# Reading a nanobody interface on an IDEAL domain-containing protein

One glutamate, on a helix of the target, is the meeting point of this interface: it is acidic, it is exposed, and a whole loop of the binder gathers around it. The target is an IDEAL domain-containing protein from Bacillales, and the binder is a nanobody. No laboratory has tested any of this; the structures are modelled, and each effect is judged from how favorable the predicted interface looks.

Target sequence: MYDYVSVYSDQHYSKKIRTEVIEAFFVETLHFERTSRLKFSKMICGELVTAKGISANQNGNYAFDTLDDVKEINLIEIDIPQASTGQMEDEIEEIVYAIAKEFSWIVDLRE

Starting nanobody: QVQLQESGGGLVQAGGSLRLSCAASGNTFGLLIMGWYRQAPGKEREFVAAILGRRVTSYADSVKGRFTISRDNAKNTVYLQMNSLKPEDTAVYYCASGRGRYWGQGTQVTVSS

Predicted complex (target, then binder):
Amino acid sequence: MYDYVSVYSDQHYSKKIRTEVIEAFFVETLHFERTSRLKFSKMICGELVTAKGISANQNGNYAFDTLDDVKEINLIEIDIPQASTGQMEDEIEEIVYAIAKEFSWIVDLRE
Amino acid sequence: QVQLQESGGGLVQAGGSLRLSCAASGNTFGLLIMGWYRQAPGKEREFVAAILGRRVTSYADSVKGRFTISRDNAKNTVYLQMNSLKPEDTAVYYCASGRGRYWGQGTQVTVSS
Repeated sequence: MYDYVSVYSDQHYSKKIRTEVIEAFFVETLHFERTSRLKFSKMICGELVTAKGISANQNGNYAFDTLDDVKEINLIEIDIPQASTGQMEDEIEEIVYAIAKEFSWIVDLRE
Repeated sequence: QVQLQESGGGLVQAGGSLRLSCAASGNTFGLLIMGWYRQAPGKEREFVAAILGRRVTSYADSVKGRFTISRDNAKNTVYLQMNSLKPEDTAVYYCASGRGRYWGQGTQVTVSS
């Protein structure tokens, strides 16, 4: 079973970051493997954590059918297994914090 | 299976402070995100604050600067420090985790003018 965490640019999804900047950050700084354009994975404490970069509209909605052409994004979704340890949770916290800090983005912790 | 128990509610004058606690028990691993919601009579439940781990927080605009969410080292207890309370903060406050899978029974906060 998976949870997810969203990190997004601002209340209106109006600011965007170029895809190559996001991909470099995930690979070089967060040490994820890029599995395809704007999709990433990392084994953390024996569990697979995946993430994707998304170009969302002003309401935070998006379509999945054009990700290969996405040149800039304003939303990152991170899928997290619910079976976790304290170390897994610490590593996820560091990843989310690093994204929010690097880009001055907002973490969505709402239901 | 997780149980959430809130405490610390009560009656307080406007401008005052309260600290709410939410203790989790049972199989408490995997409670990465914990949060506070509130519901006033006749209104829909609204988000107040949440914490991921021990330091990544999010707040509703109406409480930013006045409320602070925090969590103990073991991550089994979450706190809501509520300062500069206003009559419009009057509500039942609920602790939640697991993307709404687990909810406490609520604790009443009443702010008199």

Numbering simply counts along each chain, so it differs from standard antibody schemes. The glutamate is the target's Glu93. Glu89 and Asp90 sit near it on the helix, making an acidic patch, with the greasier Val96 and Tyr97 further along. Beside the helix lie a strand (Asp3, Tyr4, Val5) and a tail containing Val107, Leu109 and Arg110.

In the starting design, CDR2 does most of the work. Binder Leu52 packs on Val5, Glu93, Val96 and Leu109, while Arg55 forms a salt bridge with Glu93. CDR1 contributes Leu32 and Ile33, and CDR3 contributes Arg99. Each variant below is built on the best design so far.

## L32Y + L52F + V56F

This variant puts aromatic rings at one CDR1 and two CDR2 positions, and it scores level with the starting design, which stays in place. Leu32 packs on the target's Ile80, Glu89 and Ile92; Tyr32 keeps these and adds Ser84. Phe52 touches the same four residues as Leu52. Phe56 keeps Val56's contacts with Tyr97 and Val107 and adds Glu93 and Val96. The larger rings find more surface, but perhaps at a cost that cancels the benefit.

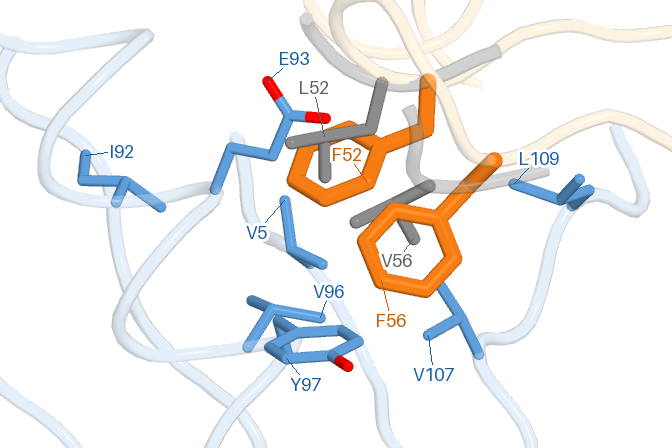
L52F and V56F beside the target's Glu93, Val96, Tyr97 and Leu109, with old side chains in gray, new ones in orange and target residues in blue. Dashes in these pictures mark polar contacts in a single prediction; a bond that most other predictions lack is treated as absent in the text.

## L52I

The substitution in the middle of CDR2 scores below the starting design and is not kept. Ile52 still packs on the target's Val5, Glu93, Val96 and Leu109, exactly as Leu52 does, so its own contacts do not explain the drop. Elsewhere, binder Lys75 loses its salt bridge with Asp90, which may contribute, while the side chain of Arg99 gains an H-bond to the backbone of Asp108.

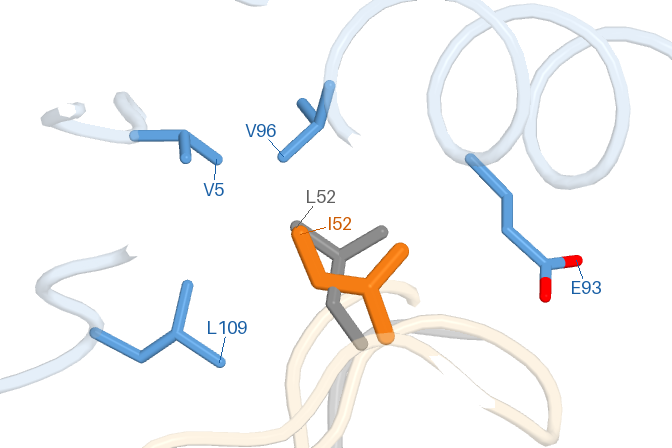
L52I against the target's Val5, Glu93, Val96 and Leu109.

## G30L + L52I + V56A

With one substitution in CDR1 and two in CDR2, this variant scores far below the starting design and is dropped. The model no longer places the binder with confidence, so the new contacts cannot be read. Before the change, Gly30 only brushes the target's Gln82, Ser84 and Glu89, whereas Val56 packs on Tyr97 and Val107. Alanine is smaller and offers less greasy surface there, a possible reason. L52I alone costs less than this, but G30L and V56A cannot be separated.

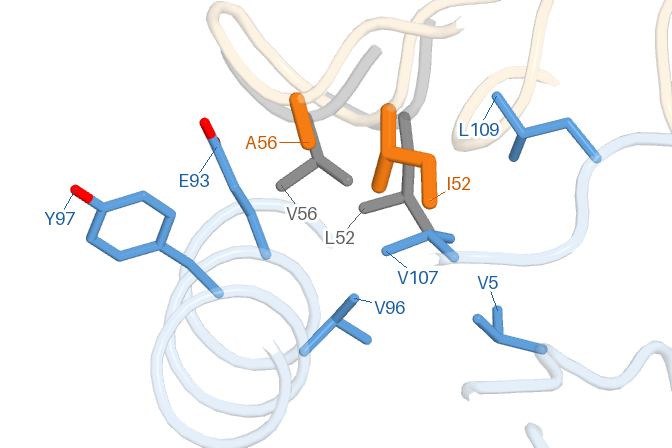
L52I and V56A near the target's Val5, Glu93, Val96, Tyr97, Val107 and Leu109.

## G53R

Here the predicted effect is positive: the variant scores above the starting design and becomes the best design so far, so Arg53 is carried forward. Gly53, in CDR2, has only slight contact with the target's Glu93. Arg53 packs on Glu89 and Glu93, forms salt bridges with Glu89 and Asp90, and reaches the backbone of Gly86 with a side-chain H-bond. Its own backbone also H-bonds to Glu93. Some contacts are traded away, including Arg55's salt bridge with Glu93 and Lys75's with Asp90. A positive charge set among acidic residues is the likely reason for the gain.

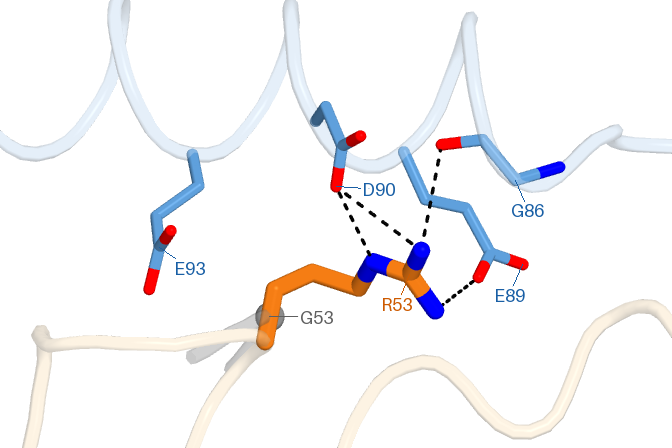
G53R facing the target's Gly86, Glu89, Asp90 and Glu93.

## L32F

Trying a single aromatic ring in CDR1 leaves the score about where it was, and Leu32 stays. In the current best design Leu32 packs on the target's Ile80 and Glu89; Phe32 holds both and adds Val5 and Ile92. As an inference, the extra greasy contact is too modest, or too costly to arrange, to register.

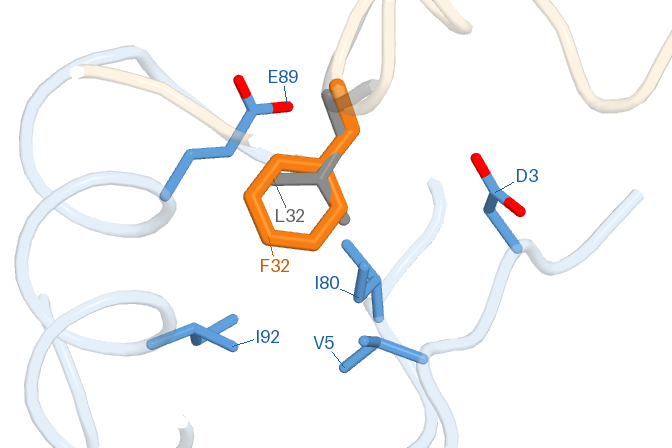
L32F near the target's Asp3, Val5, Ile80, Glu89 and Ile92.

## S58K + G100Y

This pair, one substitution in CDR2 and one in CDR3, scores far below the best design so far and is set aside. Ser58 packs on the target's Leu109, and Gly100 lightly meets Glu111. Neither new side chain has a reliably predicted position. Both are much bulkier than what they replace, so crowding is a plausible cause, but the pair does not show which one matters.

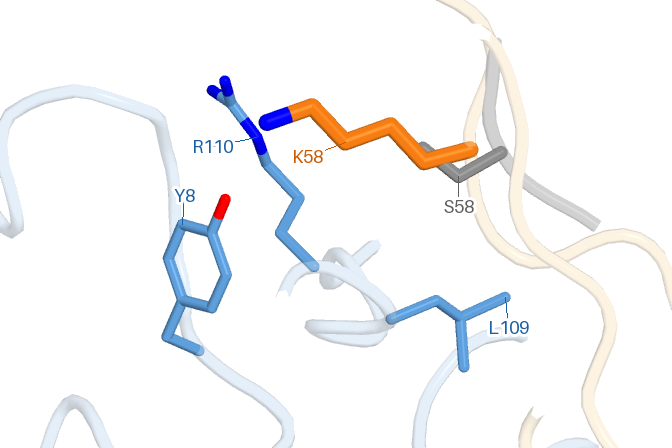
S58K, laid onto the earlier design's pose, near the target's Tyr8, Leu109 and Arg110.

## T28I + F29S + R99F

Two CDR1 substitutions and one in CDR3 bring a strongly negative predicted effect, and none is kept. Thr28 has no lasting contact with the target, and Phe29 only grazes Ser84. Arg99 does more: it forms a salt bridge with Asp3, packs on Tyr4, and makes side-chain H-bonds to the backbones of Tyr4 and Arg110. The variant's pose is too uncertain to compare. Replacing greasy Phe29 with small, polar serine may be one source of trouble, but no substitution can be singled out.

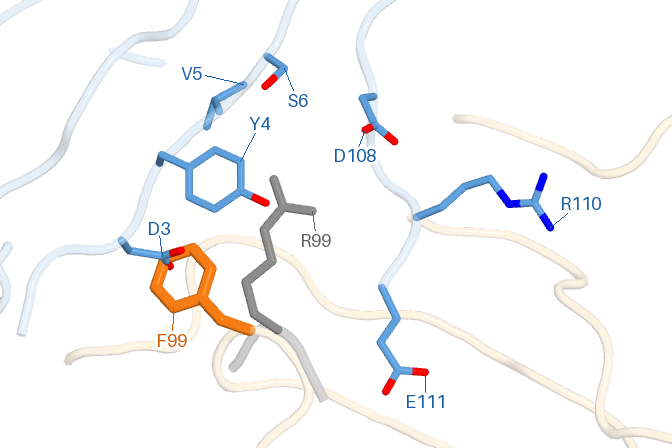
R99F, laid onto the earlier design's pose, near the target's Asp3, Tyr4, Val5 and Arg110.

## G30R + A50G + L52P

Combining a CDR1 substitution with two in CDR2, this variant scores far below the best design so far and goes no further. Gly30 makes only light contact with the target's Asp3, Ser84 and Glu89. Ala50 packs on Leu109, and Leu52 on Glu93, Val96 and Leu109. Once again the model settles on no dependable placement. Proline is rigid and could disturb CDR2, though the shared result leaves that unproven.

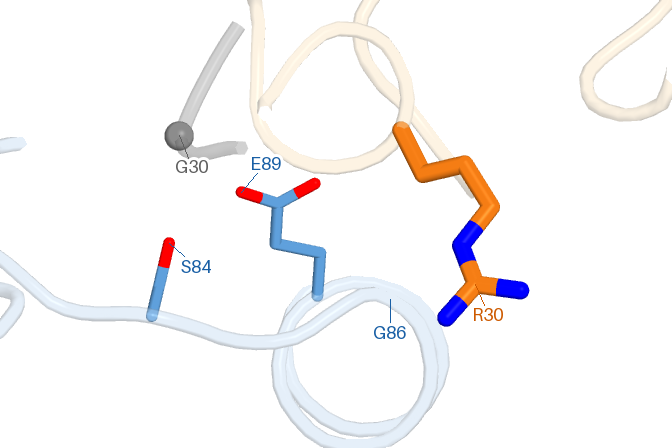
G30R, laid onto the earlier design's pose, near the target's Ser84, Gly86 and Glu89.

## R54H

The predicted effect of this CDR2 substitution is neutral, and Arg54 remains. Arg54 forms a salt bridge with the target's Asp90, and its backbone H-bonds to Glu93. His54 H-bonds to Asp90 and keeps the backbone bond. Since both side chains are polar and still engage Asp90, the exchange probably costs little.

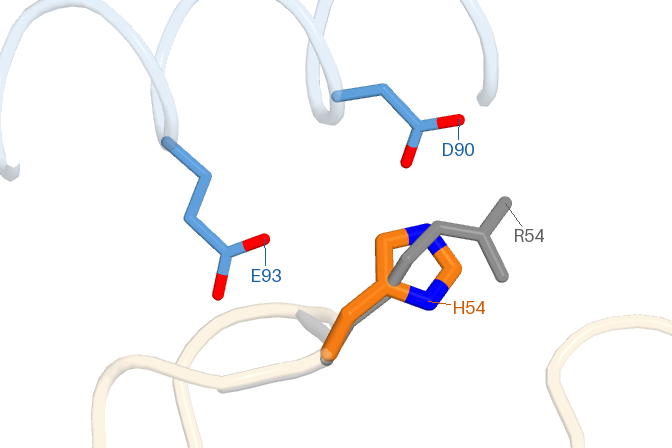
R54H beside the target's Asp90 and Glu93.

## G30K + R53H

Scoring below the best design so far, this CDR1 and CDR2 pair is not adopted. Lys30 makes only passing contact with the target's Gln82. His53 packs on Glu89, Asp90 and Glu93 and H-bonds to Asp90, but Arg53's two salt bridges, its bond to the Gly86 backbone and its backbone bond to Glu93 all disappear. Histidine usually carries less positive charge than arginine, which may explain the loss, although Lys30 changes at the same time.

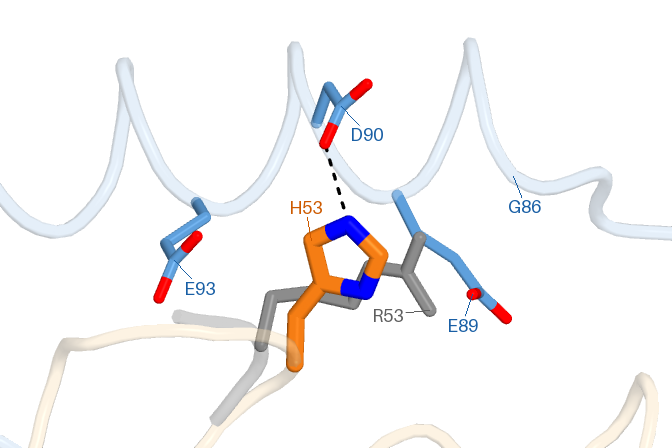
R53H among the target's Gly86, Glu89, Asp90 and Glu93.

## G30N + R54H + V56I

These three substitutions together score about the same as the best design so far, which is retained. Asn30 gains an H-bond to the target's Ser84. His54 H-bonds to and packs on Asp90 while its backbone holds Glu93. Ile56 keeps Val56's contacts with Glu93, Tyr97 and Val107 and adds Val96. Against this, Arg53 loses its backbone H-bond to Glu93, so gains and losses may offset each other.

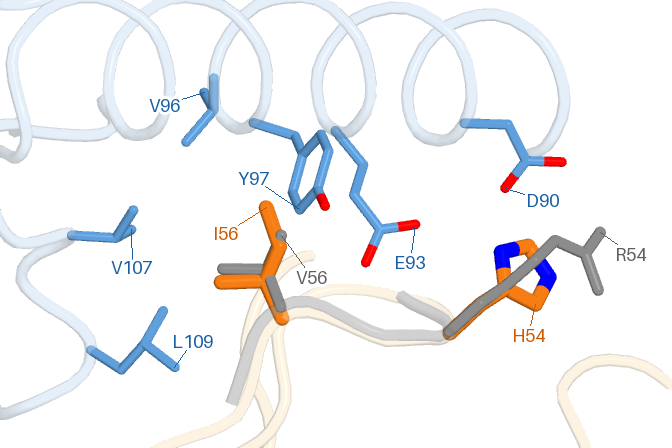
V56I and R54H near the target's Asp90, Glu93, Val96, Tyr97, Val107 and Leu109.

## I33L

The predicted effect of this CDR1 substitution is negative, and Ile33 is kept. Both isoleucine and leucine pack on the target's Leu109, and the two are equal in size and similarly greasy. The contacts therefore offer no explanation.

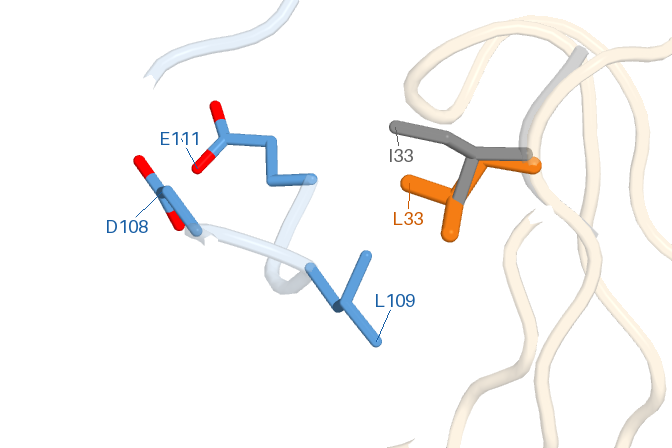
I33L near the target's Asp108, Leu109 and Glu111.

## R53M + R55N

Both CDR2 arginines are replaced here, and the variant scores far below the best design so far, so neither substitution survives. Met53 still packs on the target's Glu89 and Glu93 but has no salt bridges, no bond to the Gly86 backbone and no backbone bond to Glu93. Asn55 keeps its backbone H-bond to Glu93 but loses Arg55's salt bridge with Glu94 and its packing on Tyr97. Removing Arg53's charge from the acidic patch is the likelier cost, though the two changes are not separated.

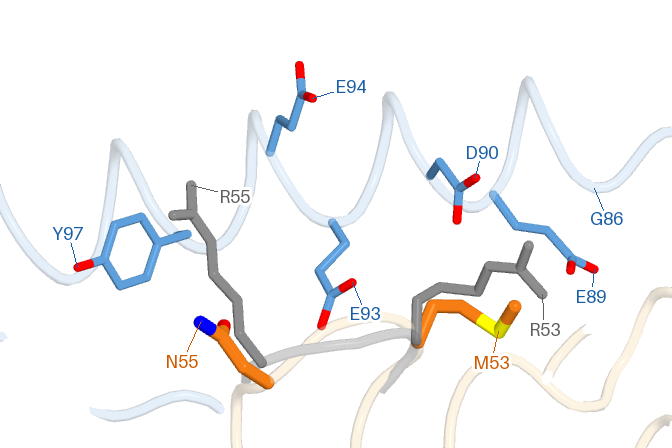
R53M and R55N near the target's Gly86, Glu89, Asp90, Glu93, Glu94 and Tyr97.

## G30V

Alone in CDR1, this substitution makes no real difference to the score, and Gly30 stays. Glycine lightly touches the target's Asp3, Ser84 and Glu89; Val30 lightly touches Met1 instead. Neither side chain anchors anything, so there is probably little to win or lose.

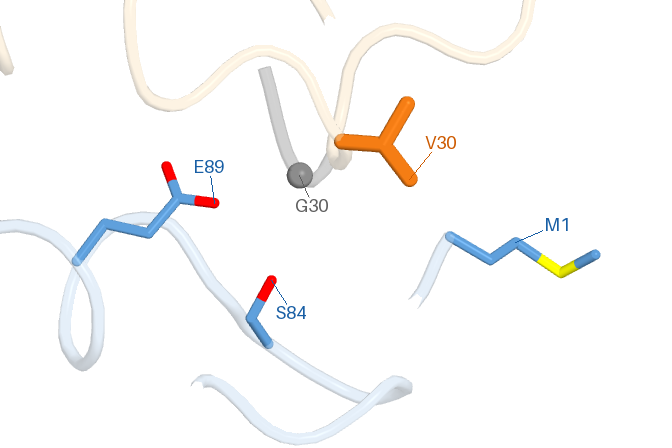
G30V near the target's Met1, Ser84 and Glu89.

## V56I + R99F

This CDR2 and CDR3 pair scores above the best design so far and replaces it, so Ile56 and Phe99 are both carried forward. Ile56 keeps the contacts of Val56 and adds the target's Val96. Phe99 gives up Arg99's salt bridge and H-bonds but packs on Asp3, Tyr4 and Val5. Meanwhile, binder Arg101 picks up a salt bridge with Asp3, and the backbone of Gly30 H-bonds to that of Ser84. Added greasy surface may account for the gain, but the pair does not reveal each share.

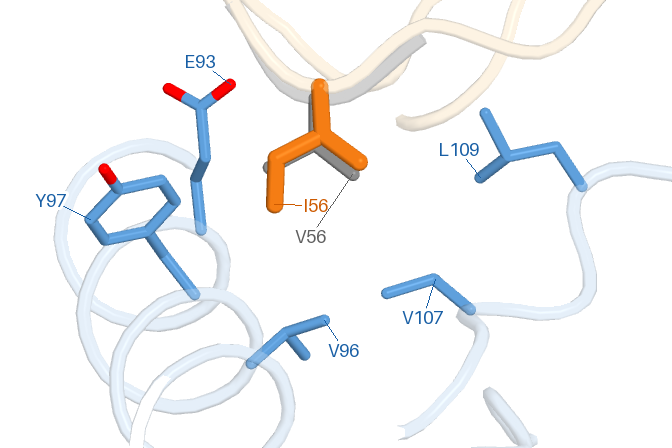
V56I against the target's Glu93, Val96, Tyr97, Val107 and Leu109.

## F29V + R55I + S58D

One CDR1 and two CDR2 substitutions give a positive predicted effect, and all three join the new best design. Val29 packs on the target's Ala83, as Phe29 does. Ile55 loses the salt bridge with Glu94 but keeps its backbone H-bond to Glu93 and its packing on Tyr97, and now packs on Glu93 too. Asp58 still packs on Leu109 and adds a salt bridge with Arg110. That pairing of opposite charges is an attractive explanation, but the substitutions arrive together.

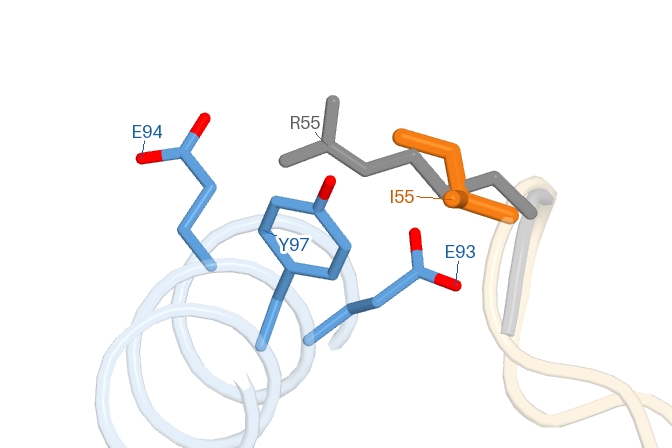
R55I near the target's Glu93, Glu94 and Tyr97.

## I51L + R53L

Changing two CDR2 positions, this variant scores far below the best design so far and is rejected. Ile51 has only faint contact with the target's Leu109, and Leu51 has none that lasts. Leu53 packs on Glu89 and Glu93 but lacks Arg53's salt bridges with Glu89 and Asp90 and its backbone H-bond to Glu93. The backbone bonds of Gly30 to Ser84 and Leu32 to Glu89 vanish as well. A greasy side chain cannot supply the missing charge, which is probably the main loss.

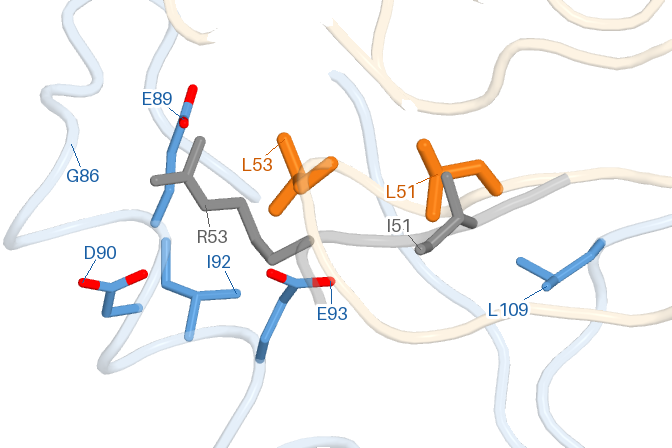
R53L and I51L near the target's Gly86, Glu89, Asp90, Ile92, Glu93 and Leu109.

## The final design

The best design overall carries G53R, V56I, R99F, F29V, R55I and S58D. It scores far above the starting design, and its interface is predicted with confidence.

Final nanobody: QVQLQESGGGLVQAGGSLRLSCAASGNTVGLLIMGWYRQAPGKEREFVAAILRRIITDYADSVKGRFTISRDNAKNTVYLQMNSLKPEDTAVYYCASGFGRYWGQGTQVTVSS

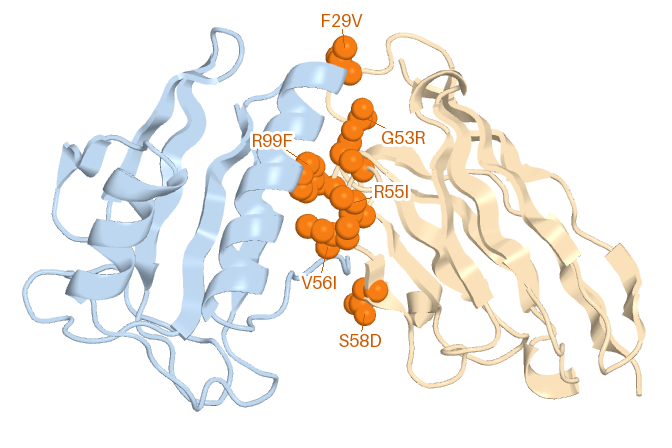
The whole final complex, with the target in pale blue, the binder in pale orange and the side chains that differ from the start as orange spheres.

## What this target wants from a binder

The predictions favor a positive charge at binder position 53, facing Glu89 and Asp90. Arginine there gives the one gain seen from a single substitution, and every variant that replaces it scores lower, though always alongside another change. Position 54 is more forgiving: arginine and histidine do equally well.

Around that charge, the predictions favor greasy side chains of fitting shape. Leucine suits position 52 better than isoleucine, and isoleucine suits position 33 better than leucine. Isoleucine at 55 and 56 and phenylalanine at 99 belong to the best design, but their separate contributions are unknown. Aspartate at 58 pairs with Arg110, again with its own share unresolved. Position 32 accepts leucine or phenylalanine, and position 30 seems to matter little through its side chain.

The predictions advise against giving up the charge at 53. They also caution against proline at 52, and against bulk at 58 and 100, though only from combined changes. More contact is not automatically better: several substitutions here touch more of the target and gain nothing.